Biochemist: The target is a PRC-barrel domain containing protein from Halobacteria, possibly just one domain of it: MPRDFMAEDRGKDVLTADGNMVGTIEDIKGSNAHVKPESSLNQSIRSKLGWTSDSEDVYELNHSEVSQISDDEVHIKRNP

The starting binder is an antibody Fv: VH: EVTLKESGPALVKPTQTLTLTCTFSGFSLTEDFLYAGWIRQPPGKALEWLANIGLDPVKIYNPSLKNRLTISKDTSKNQVVLTMTNMDPVDTATYYCARIYDGRMDVWGQGTMVTVSS VL: DIQMTQSPSSLSASVGDRVTITCLASEDIYRQLAWYQQKPGKAPKLLIYAAKNLQSGVPSRFSGSGSGTDYTLTISSLQPEDFATYYCQQKLGGIRTFGGGTKVEIK

A model of the two together, with the target as the first chain:
């Protein structure tokens, strides 16, 4: 069970279960994080992550989706 | 124990395309969390990051060089390949590859010197 | 486009001195910063990651600190093997930028 998000997690890379860097932690809101998608991210991956809204720069990442928080990275359970 | 070795031409003429290969020993490029990056250093100057490659299709390039760079993996050969187009004498540098593990460039190759001159 | 300004560009010091090297980022990088040591003719070696964490096998005389835009590498008591060039590197958002380097020379 990974620890809760902390303010120090801002700026960490967000990686999928298979190790793809897909975004960056933009902010921490309560028990969740907001993620800014990597600007060159493949459209297929964005679609599978649900990060396709034209009006959204950031997307919510629920703590229940997280498998590991390290010093430099946040790993999520999904493998798009 | 993990080691990396860069290989490629020592001399390239201006306008030519440079192709560099990084060969990994001690673990496989098919294993989890394997990132690789390329960094260069002109003689007597600072390090400059060029590109990273993770699992397909994730590739990240230095924005100032993005239109000249292509990075790829050949997992069957345990290699990462960097191609840089339109070489110029200012691109003369030692080129390094590095493993990126948990966000850290923790293992580097010894580097290969590439000179760009006519 | 995050710029890293590293200072000083060079310094001379004696064995036993306390050495301080700084990197200033053009914007908040949220402690996504590493320090590397490079000796002549060799590849860089990772010293510090995530601003303050010591890489395995690195002597405890090396320490990192800072937050926001201002970061510092300190060598508490300089040893003969520490004469080298030091680089900071930021990695916010997957883009990596090195500082200009600090050459530490024997006085």
């Amino acid at each position: 069970m990974p620890r809760d998000f902390m303010a120090e997690d801002r700026g960490k890379d967000v990686l999928t279960a298979d190790g793809n860097m897909v975004g960056t932690i933009e902010d921490i809101k309560g028990s969740n994080a907001h993620v800014k998608p990597e600007s060159s991210l493949n459209q297929s991956i964005r679609s599978k992550l649900g990060w396709t809204s034209d009006s959204e720069d950031v997307y919510e990442l629920n703590h229940s989706e997280v498998s590991q928080i390290s010093d430099d990275e946040v790993h999520i359970k999904r493998n798009p | 124990e993990v080691t990396l070795k860069e290989s490629g031409p020592a001399l390239v003429k201006p306008t030519q395309t440079l192709t560099l290969t990084c060969t990994f020993s001690g673990f496989s490029l098919t294993e989890d969390f394997l990132y690789a990056g390329w960094i260069r250093q002109p003689p007597g100057k600072a390090l400059e990051w060029l590109a990273n490659i993770g699992l397909d299709p994730v590739k990240i390039y230095n924005p100032s060089l993005k239109n000249r760079l292509t990075i790829s993996k050949d997992t069957s050969k345990n290699q990462v390949v960097l191609t840089m187009t339109n070489m110029d004498p200012v691109d003369t540098a030692t080129y390094y590859c590095a493993r990126i593990y948990d966000g850290r460039m923790d293992v580097w190759g010894q580097g290969t010197m590439v000179t760009v001159s006519s | 486009d995050i710029q890293m300004t590293q200072s000083p560009s060079s310094l001379s010091a004696s064995v036993g001195d306390r050495v301080t090297i700084t990197c200033l980022a053009s914007e908040d990088i949220y402690r996504q910063l590493a320090w590397y040591q490079q000796k002549p003719g060799k590849a860089p070696k990772l010293l510090i990651y995530a601003a303050k964490n010591l890489q395995s096998g690195v002597p405890s005389r090396f320490s990192g600190s800072g937050s926001g835009t201002d970061y510092t590498l300190t060598i508490s008591s300089l040893q003969p093997e520490d004469f080298a060039t030091y680089y900071c590197q930021q990695k916010l958002g997957g883009i990596r930028t090195f500082g200009g380097g600090t050459k530490v020379e024997i006085k």

Where do they meet?

Structural biologist: The heavy chain covers Asp18 to Met21, Asn42, Ile45, Ser70, Glu73 and His75. The light chain meets Arg10, Gly11 and the acidic Asp13, Asp71 and Asp72. Target residues have no prefix, while antibody residues take H: or L: and are numbered sequentially along each chain. All structures and outcomes here are computed predictions, not laboratory measurements.

Biochemist: Call the best design so far the template. What does serine in place of L:Leu92 do?

Structural biologist: This CDR-L3 leucine rests against Gly11. The variant ranks lower, with no reliable pose. Serine is probably too small to cover the exposed backbone there.

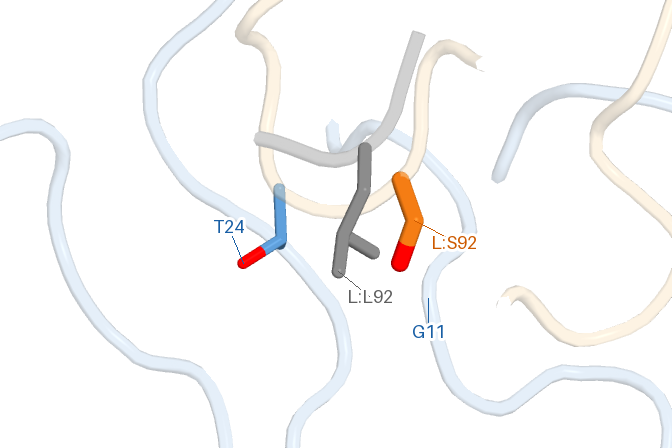
Serine in place of L:Leu92 near Gly11 and Thr24, with the old side chain gray, the new one orange and target residues blue. Each close-up shows one of several predicted models, with close polar atoms joined by dashes; some don't hold up in repeat predictions, and the text doesn't count them.

Biochemist: And serine in place of H:Asp102?

Structural biologist: The aspartate, in CDR-H3, hydrogen-bonds to Ser70 but lies near the like charge of Glu73. Serine comes out behind in the prediction, and its placement is uncertain. The aspartate's bond may be worth more than the repulsion costs.

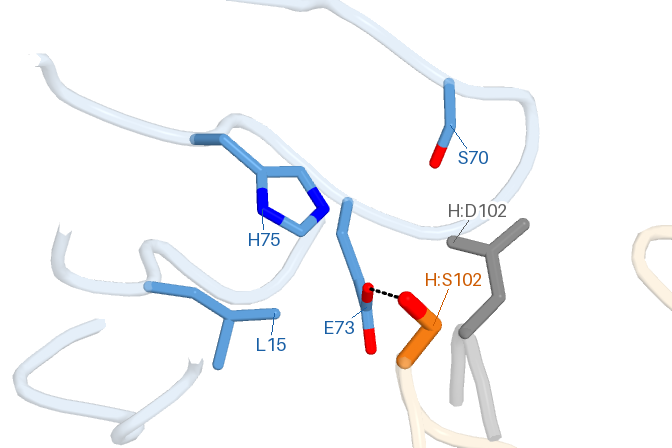
Serine in place of H:Asp102, with Ser70, Glu73 and His75.

Biochemist: What about lysine in place of H:Asp102?

Structural biologist: That reverses the charge beside Ser70 and Glu73. It also ranks lower. No dependable structure shows whether lysine reaches Glu73, but both results suggest that a short hydrogen-bond acceptor like the carboxylate suits this spot.

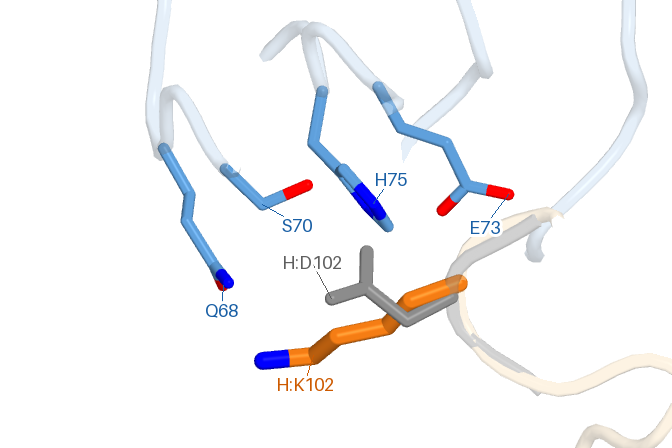
Lysine in place of H:Asp102, overlaid on the template's pose beside Gln68, Ser70, Glu73 and His75.

Biochemist: Phenylalanine in place of H:Leu55, with isoleucine in place of L:Gly93?

Structural biologist: The CDR-H2 leucine contacts Asp18, while the CDR-L3 glycine grazes Asp13, Met21, Thr24 and Glu38. The pair falls behind the template and has no clear pose. Added bulk at either position could be responsible.

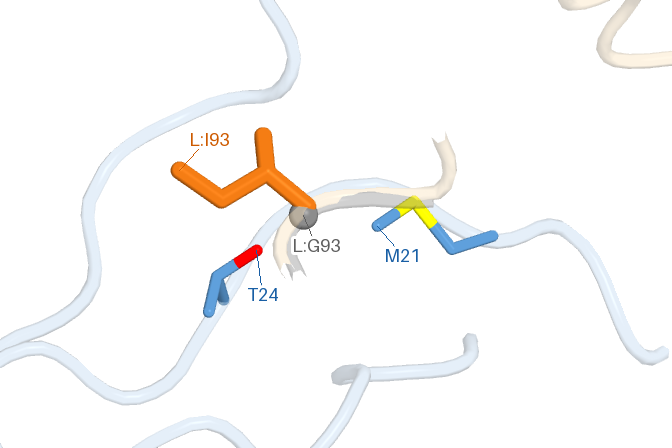
Isoleucine in place of L:Gly93, overlaid on the template's pose near Met21 and Thr24.

Biochemist: How does tyrosine in place of H:Gly54 fare?

Structural biologist: This CDR-H2 glycine has no consistent contact. The variant comes out ahead and becomes the template. Tyrosine lies against Met21, which H:Tyr35 stops packing against, and H:Phe33 picks up Gly19. The ring plausibly gives methionine a better hydrophobic surface to rest on.

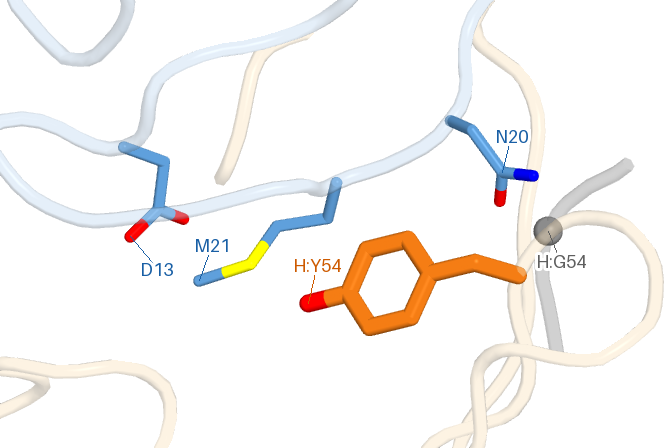
Tyrosine in place of H:Gly54, with Asp13, Asn20 and Met21.

Biochemist: Aspartate in place of L:Tyr30?

Structural biologist: That CDR-L1 ring covers Arg10 and Gly11. The variant ranks far lower, without a trustworthy pose. Although aspartate could in principle pair with arginine, it apparently cannot replace the ring's broad surface.

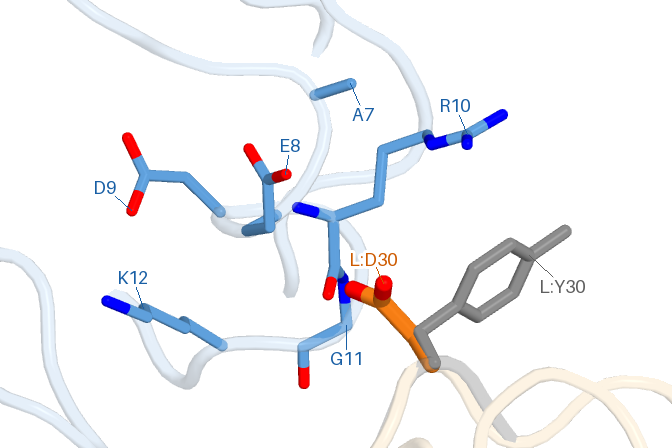
Aspartate in place of L:Tyr30, overlaid on the template's pose beside Ala7 through Lys12.

Biochemist: What of leucine in place of H:Asp56, plus glutamate in place of H:Ile60?

Structural biologist: Both are in CDR-H2, where the aspartate brushes Asn20 and the isoleucine sits against Met21 and Glu38. This variant comes out far behind, its contacts unresolved. Glutamate might repel Glu38 and lose hydrophobic contact, but the mutations cannot be judged separately.

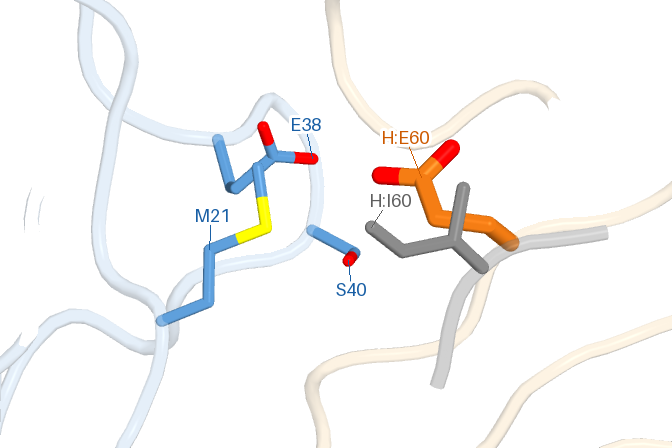
Glutamate in place of H:Ile60, with Met21, Glu38 and Ser40.

Biochemist: Methionine in place of L:Tyr49?

Structural biologist: This framework tyrosine leans on Asp71. The prediction is about level, so the template keeps tyrosine. Methionine only skims Asp72, and L:Ala50 also loses its contact with Asp71, suggesting that this packing contributes little.

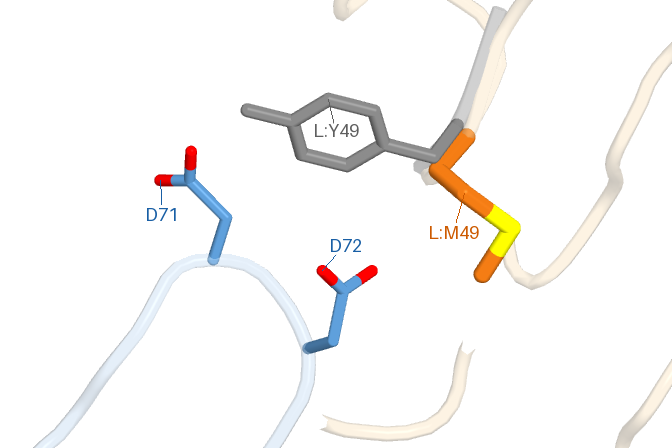
Methionine in place of L:Tyr49, with Asp71 and Asp72.

Biochemist: Take leucine in place of H:Ile60 and threonine in place of H:Asp102.

Structural biologist: The isoleucine touches Met21 and Glu38, and the aspartate bonds to Ser70. Together the mutations rank far lower, leaving the pose in doubt. Losing the carboxylate fits the earlier results, though leucine's different branching may matter too.

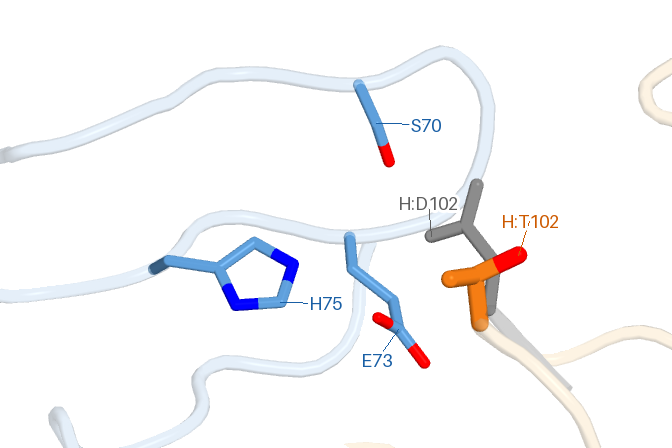
Threonine in place of H:Asp102, with Ser70, Glu73 and His75.

Biochemist: And glutamine in place of L:Tyr30, with serine in place of L:Gln32?

Structural biologist: In CDR-L1, the tyrosine covers Arg10 and Gly11, and L:Gln32 covers Gly11 and Lys12. The variant lands far behind and cannot be placed reliably. Shrinking both side chains probably uncovers this stretch, though each one's share is unknown.

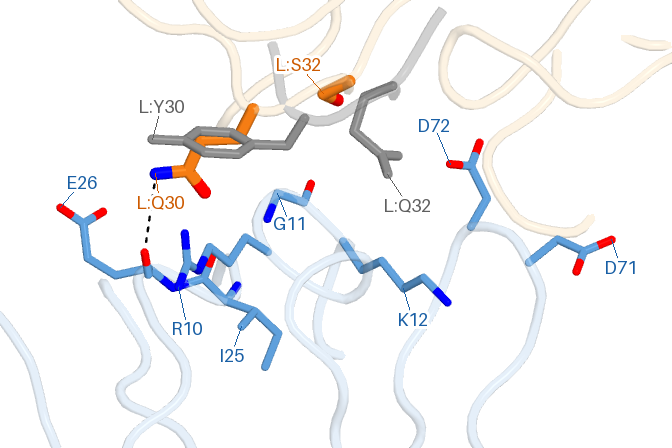
Glutamine in place of L:Tyr30 and serine in place of L:Gln32, with Arg10, Gly11 and Lys12.

Biochemist: Isoleucine in place of H:Val58, alongside asparagine in place of H:Gly103?

Structural biologist: The CDR-H2 valine contacts Asn20 and Met21, and the CDR-H3 glycine's backbone hydrogen-bonds to Glu73. The ranking drops sharply, and no convincing pose emerges. Asparagine could distort that backbone, but isoleucine may also contribute.

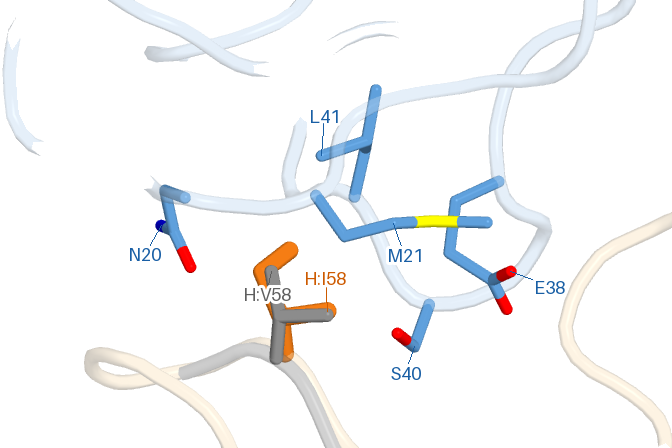
Isoleucine in place of H:Val58, with Asn20, Met21, Glu38 and Leu41.

Biochemist: What happens with aspartate in place of L:Lys91?

Structural biologist: In the current template, this CDR-L3 lysine lies against Asp72 and forms a salt bridge with it. Aspartate ranks far lower. Its geometry is uncertain, but an acid near Asp72 and Asp13 likely turns attraction into repulsion.

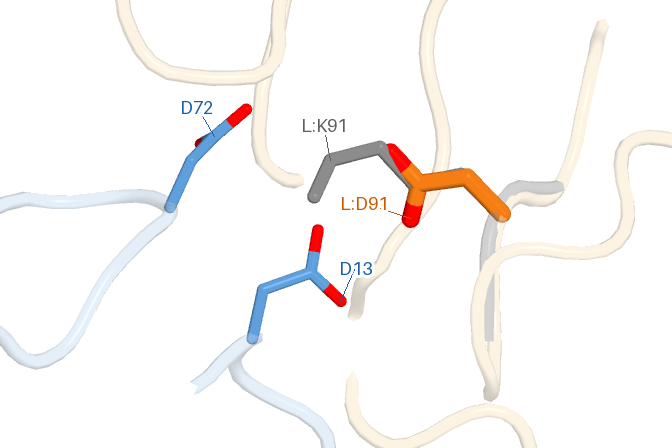
Aspartate in place of L:Lys91, overlaid on the template's pose beside Asp13 and Asp72.

Biochemist: And isoleucine in place of L:Gly93 alone?

Structural biologist: The glycine now lightly touches Gly11, Met21, Thr24 and Glu38. The variant comes out far behind, with no credible pose, so this mutation is harmful even without the phenylalanine. There may be no room for a branched side chain, or the loop may need glycine's flexibility.

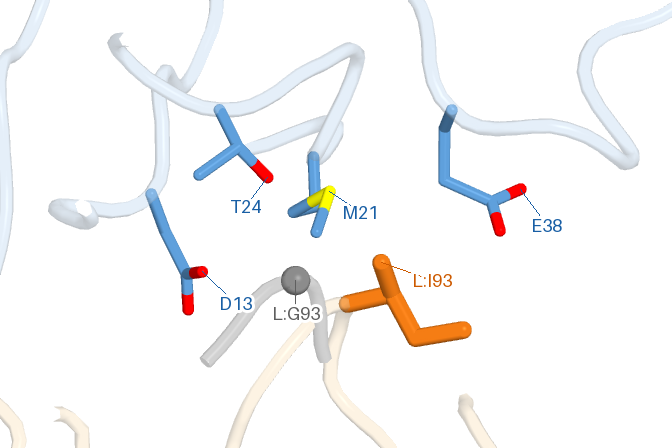
Isoleucine in place of L:Gly93, with Asp13, Met21, Thr24 and Glu38.

Biochemist: Glutamine in place of H:Val58?

Structural biologist: Valine rests on Asn20 and Met21. Glutamine ranks far higher and joins H:Tyr54 in the template. It contacts Asn20 and Leu41, and hydrogen-bonds to Glu38 and the backbones of Met21 and Asn42. Meanwhile H:Tyr35 trades its Gly19 contacts for a bond to Glu73, and H:Phe33 leaves Gly19. The longer amide side chain likely satisfies polar loop groups that valine cannot.

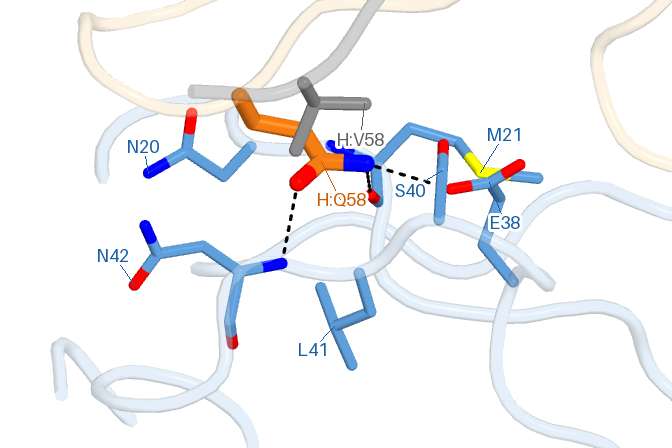
Glutamine in place of H:Val58, with Asn20, Met21, Glu38, Leu41 and Asn42.

Biochemist: How about serine in place of H:Asp56 and asparagine in place of H:Pro57?

Structural biologist: In this template's CDR-H2, the aspartate has no stable contact, while the proline touches Asn42 and Ile45. The pair comes out ahead, and both are carried forward. Serine nestles against Gly19 and Asn20, hydrogen-bonding to Asn20, to the Gly19 backbone and, backbone to backbone, to Asp18. The new asparagine finds no steady partner.

Nearby, H:Tyr54 gains Leu15, H:Leu55 gains Gly19, and H:Gln58 settles against Met21 while giving up Glu38 and Leu41. A small neutral residue may let the loop approach acidic Asp18, but removing proline could also reshape it, so neither mutation gets sole credit.

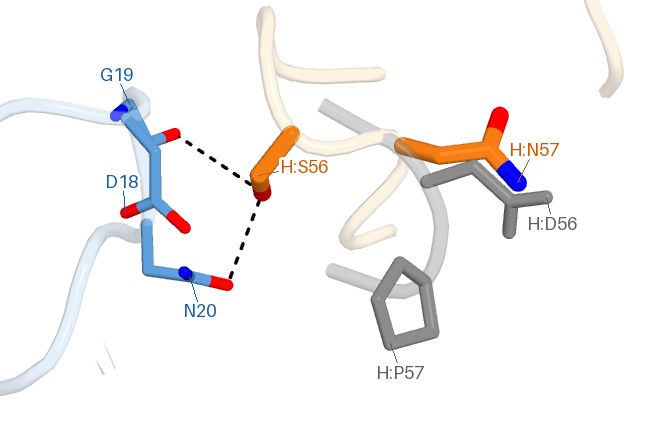
Serine in place of H:Asp56 and asparagine in place of H:Pro57, with the old binder overlaid on the new pose beside Asp18, Gly19 and Asn20.

Biochemist: Tyrosine in place of H:Gln58, with threonine in place of L:Gln32?

Structural biologist: H:Gln58 contacts Asn20 and Met21 and bonds to the latter's backbone, while L:Gln32 touches Gly11 and Lys12. The variant ranks about the same, so the template stands. Tyrosine contacts Asn20, Met21, Glu38 and Leu41, bonding to Glu38 and the Leu41 backbone. Threonine keeps only Gly11. L:Lys91 gains a salt bridge to Asp13, but H:Tyr54 loses Leu15 and H:Ser56 loses its bonds to Gly19 and Asn20. Gains and losses may cancel.

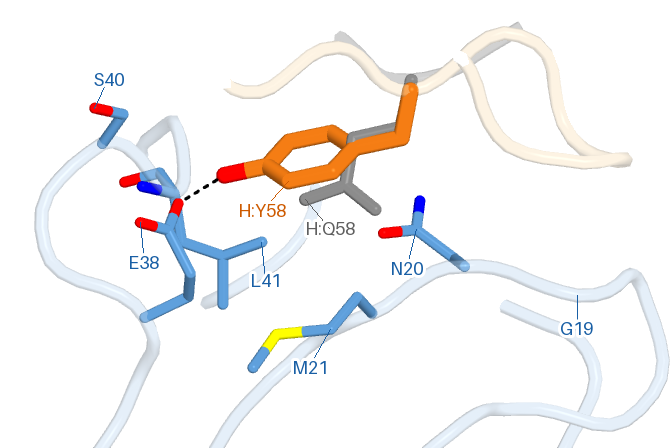
Tyrosine in place of H:Gln58, with Asn20, Met21, Glu38 and Leu41.

Biochemist: Which design ranks highest overall?

Structural biologist: The one carrying H:Tyr54, H:Ser56, H:Asn57 and H:Gln58, which comes out far ahead of the start and has a confidently predicted interface: VH: EVTLKESGPALVKPTQTLTLTCTFSGFSLTEDFLYAGWIRQPPGKALEWLANIYLSNQKIYNPSLKNRLTISKDTSKNQVVLTMTNMDPVDTATYYCARIYDGRMDVWGQGTMVTVSS VL: DIQMTQSPSSLSASVGDRVTITCLASEDIYRQLAWYQQKPGKAPKLLIYAAKNLQSGVPSRFSGSGSGTDYTLTISSLQPEDFATYYCQQKLGGIRTFGGGTKVEIK

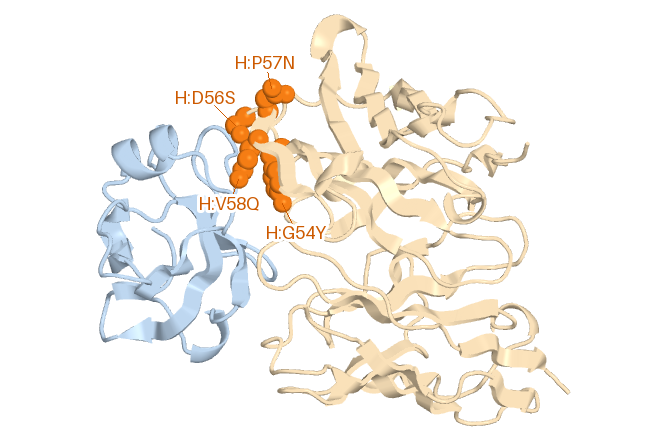
The final complex, with the target pale blue, the binder pale orange and side chains that differ from the start as orange spheres.

Biochemist: So what does this target want from a binder?

Structural biologist: The predictions favor a CDR-H2 fitted closely to the Asp18 to Met21 loop. That means an aromatic ring at H:54 against Leu15 and Met21, a long hydrogen-bonding side chain at H:58, and serine at H:56 paired with asparagine at H:57. They also favor keeping the ring of L:Tyr30 and the bulk of L:Leu92 over Gly11, positive L:Lys91 beside Asp72, and H:Asp102, which bonds to Ser70 and His75 in the final model. H:Ile60 and H:Gly103 look worth keeping, though that evidence comes only from paired mutations, while L:Tyr49 tolerates methionine.

They disfavor acids at L:30 or L:91, isoleucine's bulk at L:93, and replacing H:Asp102 merely because a like charge sits nearby.